How does a small protein grip a surface where exposed hydrophobic side chains lie among arginines, a lysine and an aspartate? It has to cover the greasy groups without stranding a charge or a hydrogen-bonding group away from water. That is the problem posed by the strands and loops of this site on a single-strand binding family protein from Pseudoflavonifractor.

The target sequence is: MISMRNMNTCNYGVAIGRLVRQPKVYENRDGSHKVLYTLAVNRNFQNKEGRRDSDFVNLEAFLPAGRQVDQSVYSRLRVGELVAVHYTIRTGTYTDAGGESRFGISLLTQDVELLEGRSRTGDLPARDRETGGPRGGMEPPEDDSLPF

The starting design, a 94-residue minibinder, is: GIKVLNVGPNSLYLFVEDPDDPDDGIVLNIDGKTLEVWFYDLDKEKEYLITSDKKVVKEYVEEALKIFEKEKENLSDDDKEAVKVLKKILKKLN

Predicted structure:
């Protein structure tokens, strides 16, 4: 029996939301890659409680050794892009930066669907993400001036 | 520029682009229930209050509306909803 279309129906989820920053890519010793990214997921416009309008959902993905990162969907995603991510829940223990063992839950990406098509226009040149680095953009303004 | 990340009935999350790198920037929450502006730190997964001064919150709301007004013929459906919510918040600040 070929089981390529048999998904684990006992461990399956989907998150629909907008990318909030460029995915972070980390290379492992064996040449595989771990990808971390976050979606802003709308809770519910019709929710009477109205308590929190967004959840920030952290997701990870794995690219096996030999898979080219620049050919992956993760290199093409842009901030604000609406996607549906199909994931599985992965559990386990890990050691935090303080040396303590912690139980973790992660959402491991199985598939990413772009829901808005190509809302970007033209062939924009790729920006070198290492130029200027990820400095200062993640900090609050130093005074009361508007950030825009 | 500004990109809408999420729009709720009383609040929204905006990505405020770094002028030098539109893929970099900061995430702001304008909360219409509490009339506050918050910075969301994606790395620490924490929100930090920028201001609860209603006059300053009003400035944030008005500036965001000005940016969307400049682009009114290119507004997405989410952008249009954000304008509606921002106007609703602005009425609370008057």

All structures and effects described here are computed, and none has been confirmed by experiment. Each mutant is made from, and compared with, the best binder so far, called the template.

D23Q changes a binder loop aspartate that rests against the target's Gln22. The binder with D23Q is predicted to be a stronger hit than the starting design, and it becomes the template. Gln23 keeps that contact, reaches the target's Arg78 and Val79, and hydrogen-bonds to the Val79 backbone. The longer, neutral amide probably gains enough here to outweigh a lost contact between binder Val27 and target Phe56.

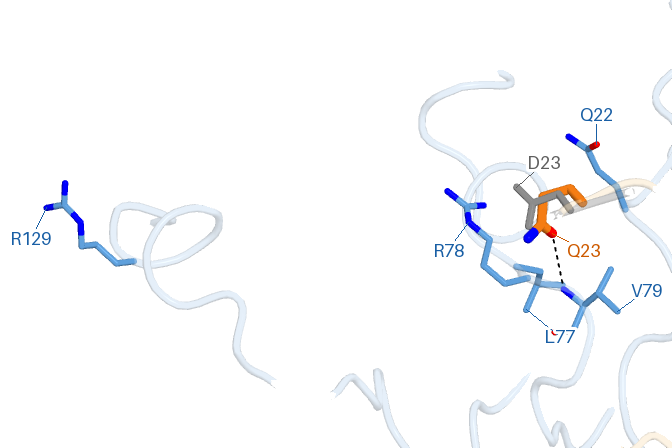
D23Q is shown with the old side chain in gray, the new one in orange, and target residues including Gln22, Arg78 and Val79 in blue. In every panel, a dashed line is a polar contact in that particular model; the discussion ignores those that don't recur across predictions.

E45D shortens a glutamate in the binder's fifth strand that hydrogen-bonds to target Asn58. For E45D, predicted binding is steady, and the template stays. Asp45 forms a salt bridge with target Arg52 instead, so one polar partner seems to be traded for another of similar worth.

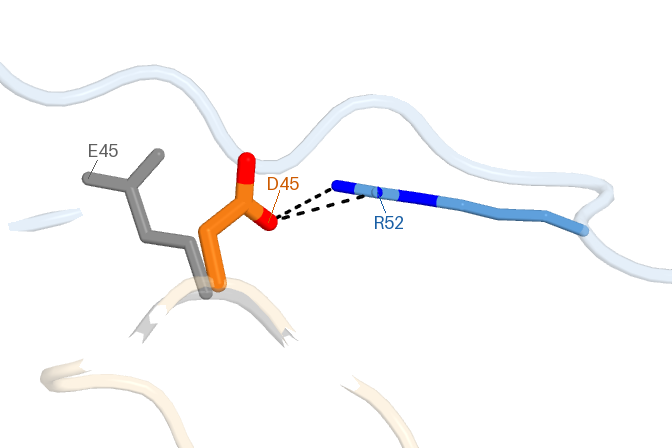
E45D is shown beside target Arg52, with the old binder laid onto the new pose.

G8N+E47D+D78S alters three parts of the binder. Gly8 in the first strand only grazes target Asp53, Glu47 in the fifth has no steady partner, and Asp78 in the second helix forms a salt bridge with target Arg18. The combination seems to enhance predicted affinity, and all three mutations are carried forward. Asn8 hydrogen-bonds to target Asn42 and lies against Asp53, Asp47 pairs with target Arg51 and Arg52, and Ser78 all but leaves Arg18. Binder Val27 also regains target Phe56. The new contacts plausibly outweigh the lost salt bridge, but no single mutation can be credited.

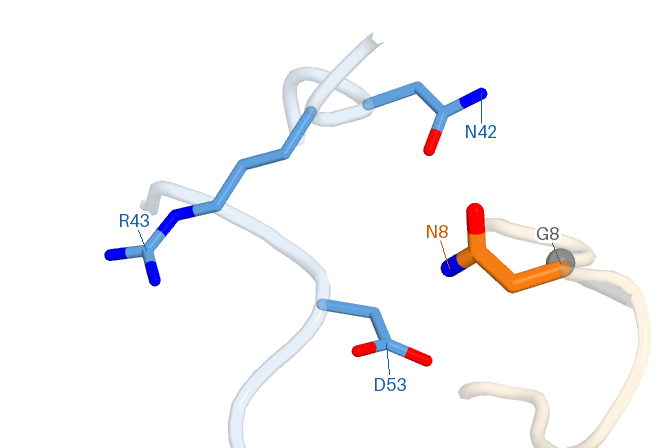
G8N is shown near target Asn42, Arg43 and Asp53, with the old binder laid onto the new pose.

L5F enlarges a first-strand leucine that sits on target Val20. Of the template and the L5F mutant, the better predicted binder is the template. Phe5 touches more of the target, adding Ala40 and Val79. More contact need not mean a better fit, and the rigid ring may suit this spot less well than leucine does.

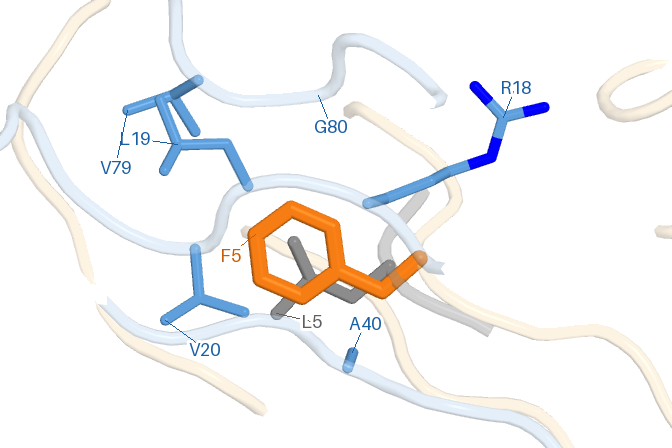
L5F is shown among target residues including Val20, Ala40 and Val79.

Y40I replaces a fourth-strand tyrosine that lies against target Phe56. If Y40I were made, binding would be expected to suffer. Ile40 still meets Phe56, although binder Val27 no longer does. A branched aliphatic group is probably a poorer partner for that ring than a broad aromatic one.

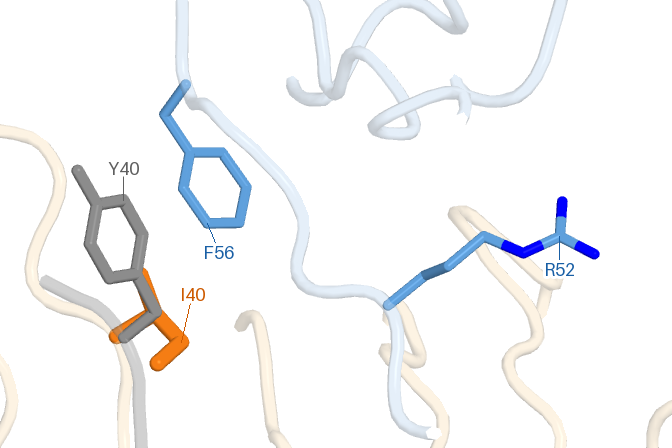
Y40I is shown with target Arg52 and Phe56.

G25L adds a side chain at a third-strand glycine that has no steady target contact. After G25L, the binder is predicted to hold the target far more loosely than the template does. The mutant cannot be placed on the target with confidence, so its contacts offer no explanation. Leucine may crowd the binder's own fold or the interface.

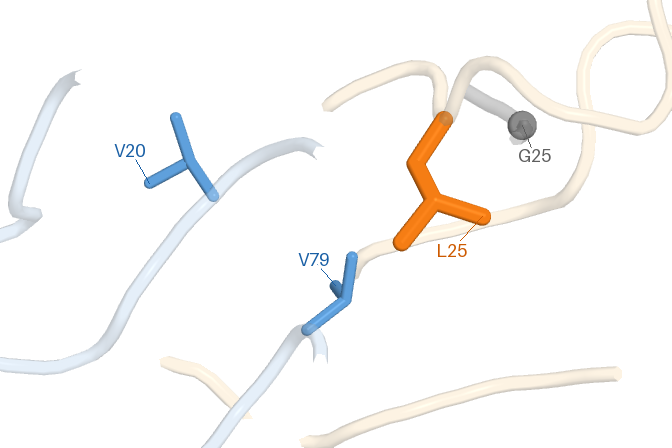
G25L is shown near target Val20 and Val79.

N29T changes a third-strand asparagine that hydrogen-bonds to target Arg51. The binder with N29T is computed to be a far weaker hit than the template. Thr29 makes no lasting target contact. Its shorter, branched side chain probably cannot reach the arginine as the amide does, although one lost bond may not explain so large a drop.

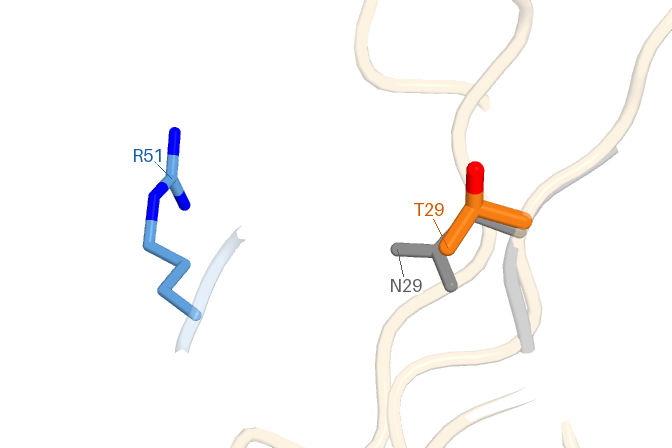
N29T is shown with target Arg51.

L28I+D43E+E63R spans a strand, a loop and a helix of the binder. Leu28 brushes Pro147 and Phe148 in the target's C-terminal tail, Asp43 forms salt bridges with target Arg21 and Lys24, and Glu63 rests on target Leu146 and Phe148. For this mutant, modelled binding is about level, and none of its mutations is kept. Glu43 preserves both salt bridges, Ile28 settles against Phe148, and Arg63 adds a hydrogen bond to the Phe148 backbone. Extra contact with the tail may be worth little, or the effects may cancel.

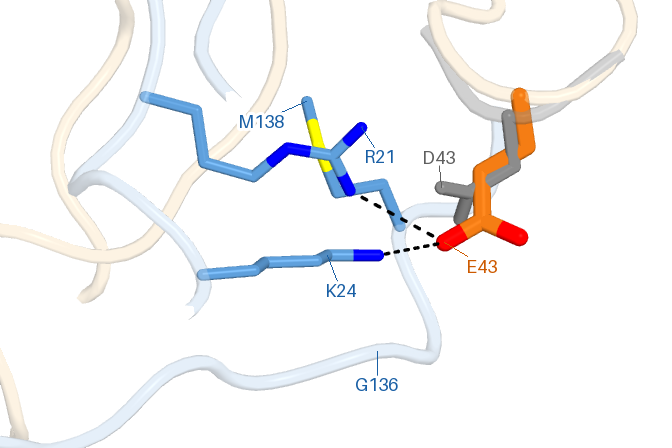
D43E is shown with target Arg21, Lys24, Gly136 and Met138.

F15N+N29Y+D43E replaces the binder's second-strand Phe15, which covers target Val79, along with Asn29, the partner of target Arg51, and Asp43, the partner of target Arg21 and Lys24. Together they seem to diminish predicted affinity. Asn15 still touches Val79 and bonds to the backbone of target Val20, Tyr29 leans on Arg51 without the hydrogen bond, and Glu43 keeps its salt bridges. The binder shifts, however, and its Gln23 loses target Arg78 and Val79. That rearrangement may account for the loss, which cannot be assigned to one mutation.

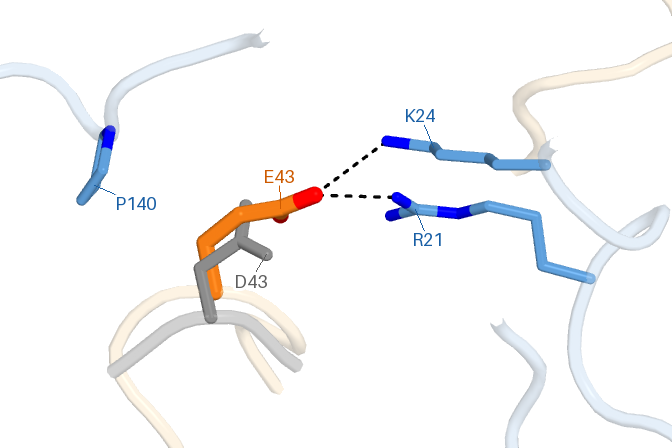
D43E is shown with target Arg21, Lys24 and Pro140, with the old binder laid onto the new pose.

E59K reverses the charge of a first-helix glutamate that only skims target Leu146. Between the template and the E59K mutant, the prediction favors neither, so Glu59 stays. Lys59 makes fuller contact with Leu146, again suggesting that touching the tail adds little.

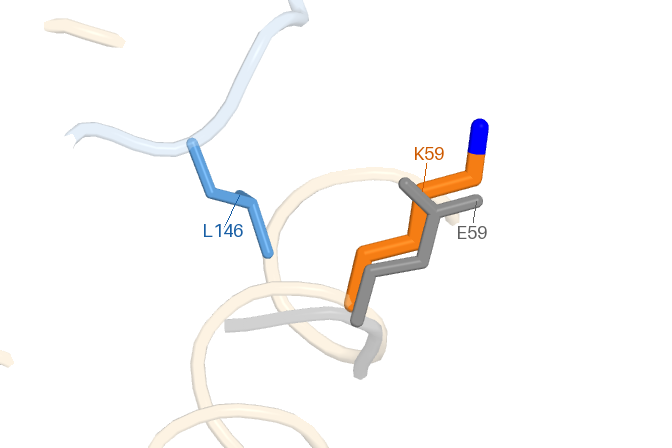
E59K is shown beside target Leu146.

D24K reverses the charge of a loop aspartate that hydrogen-bonds to the backbone of target Gly136. If D24K were made, binding would be expected to remain much the same, and the template is kept. Lys24 has no steady partner. The old bond may be dispensable, or offset by gains elsewhere, such as binder Lys3 meeting target Val79.

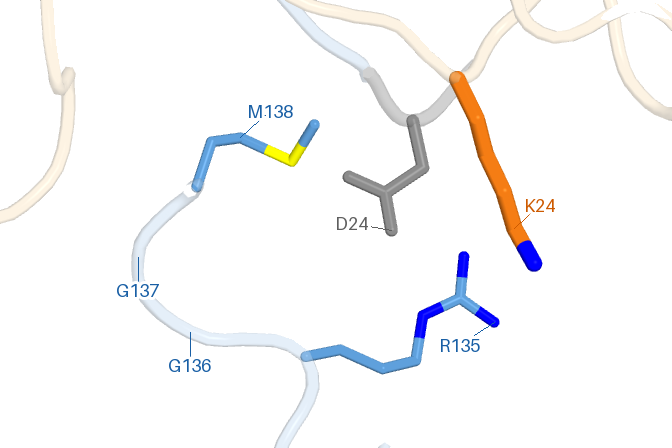
D24K is shown with target Arg135, Gly136, Gly137 and Met138.

L5I swaps the leucine on target Val20 for its isomer. After L5I, the modelled grip is looser than the template's. Ile5 still touches Val20, so the contacts do not explain the difference. Taken with L5F, it suggests that leucine's shape matters here as well as its hydrophobicity.

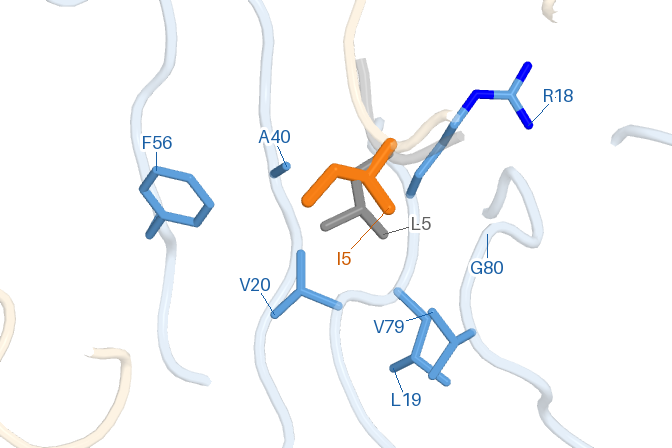
L5I is shown among target residues including Val20, Ala40, Phe56 and Val79.

L28W puts a large ring in place of the third-strand leucine that brushes target Pro147 and Phe148. The binder with L28W is predicted to be a weaker hit than the template. Trp28 finds no steady target contact and the binder moves, parting its Val27 from target Phe56 and its Ile26 and Ile50 from target Pro141. Since isoleucine was tolerated here in a combination, bulk is the likely trouble.

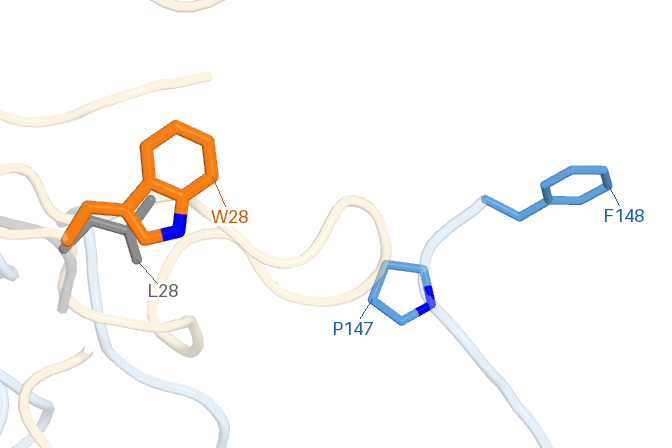
L28W is shown with target Pro147 and Phe148.

S11D changes a second-strand serine that hydrogen-bonds to target Asp53. For S11D, computed binding is lower. Asp11 places a negative charge close to Asp53, probably turning an attraction into a repulsion. Even beside the target's arginines, the immediate partner has to be considered.

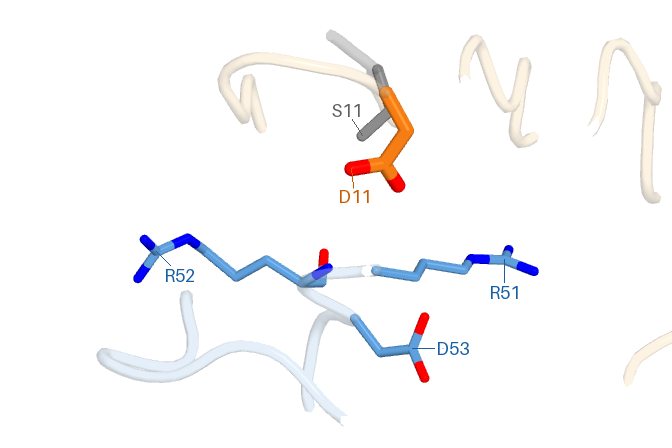
S11D is shown with target Arg51, Arg52 and Asp53.

D31L replaces a third-strand aspartate that forms a salt bridge with target Arg51. D31L appears to reduce predicted affinity. Leu31 still lies against the arginine, but nonpolar contact apparently does not repay the loss of the charge pair.

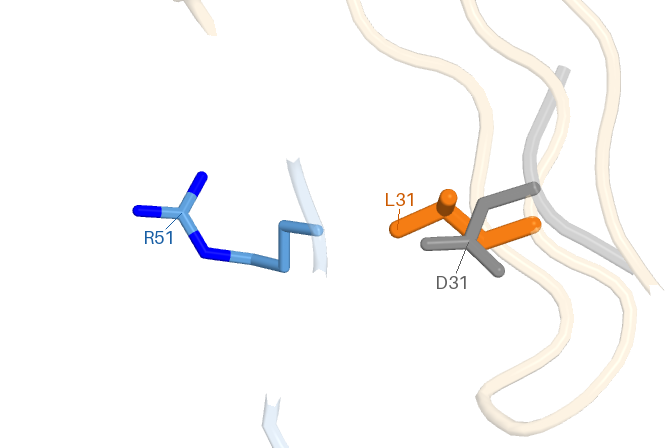
D31L is shown beside target Arg51.

Y40D puts a small acid in place of the tyrosine on target Phe56. Of the template and the Y40D mutant, the template is by far the better predicted binder. No reliable bound arrangement emerges for the mutant. With Y40I, this suggests a graded need: the aromatic ring does best, an aliphatic group keeps some packing, and a carboxylate is badly matched to Phe56.

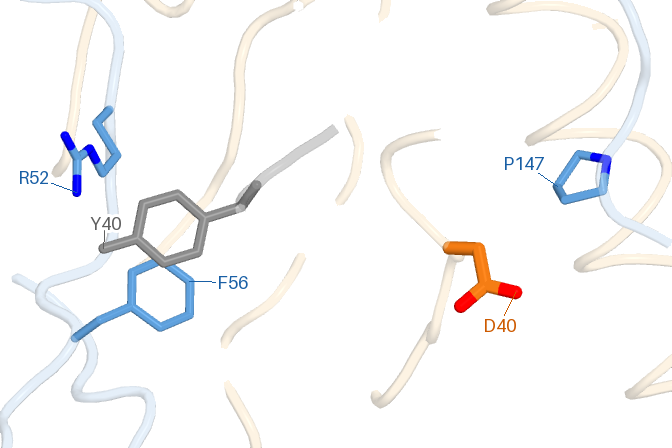
Y40D is shown with target Arg52, Phe56 and Pro147, with the mutant laid onto the template's pose.

N6S shortens a first-strand asparagine that touches target Asn42 and hydrogen-bonds to target Ser54. If N6S were made, binding would be expected to improve, and this mutant becomes the template. Ser6 hydrogen-bonds to both residues, while binder Asn8 gains bonds to Ser54 and the backbone of target Asp53. The smaller side chain probably lets this polar network settle into better geometry.

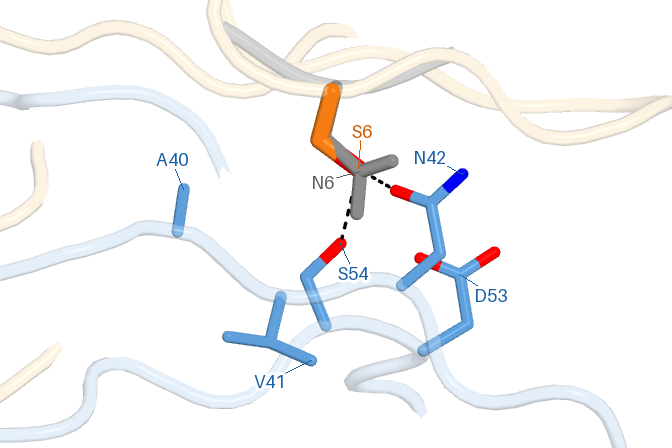
N6S is shown among target residues including Asn42, Asp53 and Ser54.

S11V makes a nonpolar residue of the serine that bonds to target Asp53. After S11V, the binder is predicted to hold on more loosely than the template does. Valine only grazes target Arg51 and Asp53, and binder Asn8 loses its bond to target Ser54. Neither valine nor aspartate offers serine's hydrogen-bond donor, which is probably what this position needs.

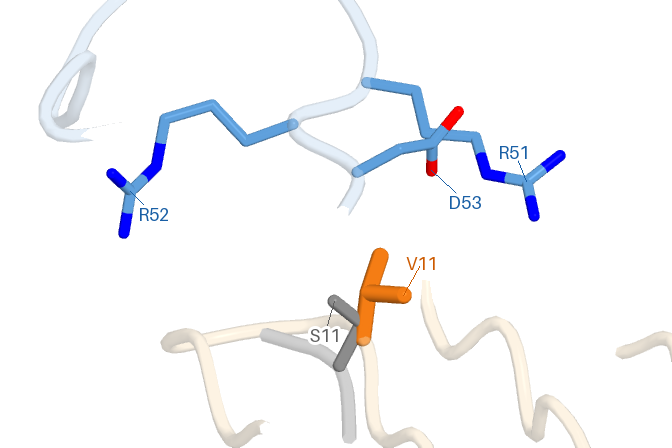
S11V is shown with target Arg51, Arg52 and Asp53.

The best design overall carries N6S+G8N+D23Q+E47D+D78S. It is predicted to bind far better than the starting design, and its interface is modelled with confidence.

Its sequence is: GIKVLSVNPNSLYLFVEDPDDPQDGIVLNIDGKTLEVWFYDLDKEKDYLITSDKKVVKEYVEEALKIFEKEKENLSDSDKEAVKVLKKILKKLN

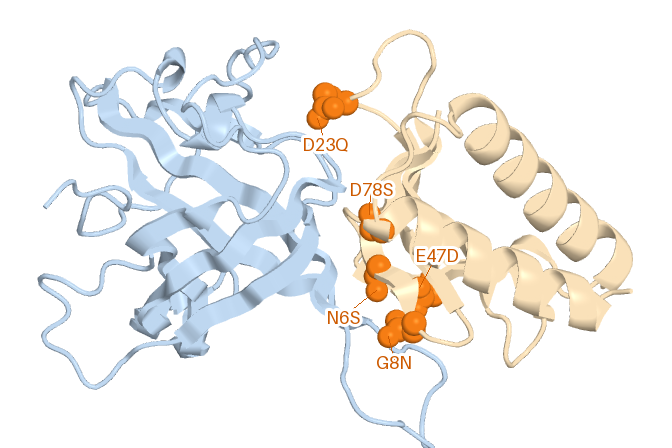
The whole final complex is shown with the target in pale blue, the binder in pale orange, and the side chains that differ from the start as orange spheres.

The predictions favor a binder that covers the target's Val20, Phe56 and Val79 with well-fitted hydrophobic groups. That means leucine at binder position 5 and an aromatic ring at 40, supported by the binder's Tyr13, Phe15, Val27 and Leu42, with Gln23 reaching the target backbone at Val79. Beside this patch, they favor small, neutral hydrogen-bonding residues, the binder's Ser6, Asn8 and Ser11, facing target Asn42, Asp53 and Ser54. The target's basic residues are met by acids and an amide: binder Asp43 pairs with Arg21 and Lys24, binder Asn29 and Asp31 with Arg51, and binder Asp47 with Arg51 and Arg52.

On the binder, the predictions argue against added bulk at Gly25 or Leu28, a reshaped side chain at 5, an acid or a nonpolar group at 11, loss of the ring at 40, and removal of the polar groups that engage target Arg51. Added contacts with the target's C-terminal tail bring no clear predicted gain.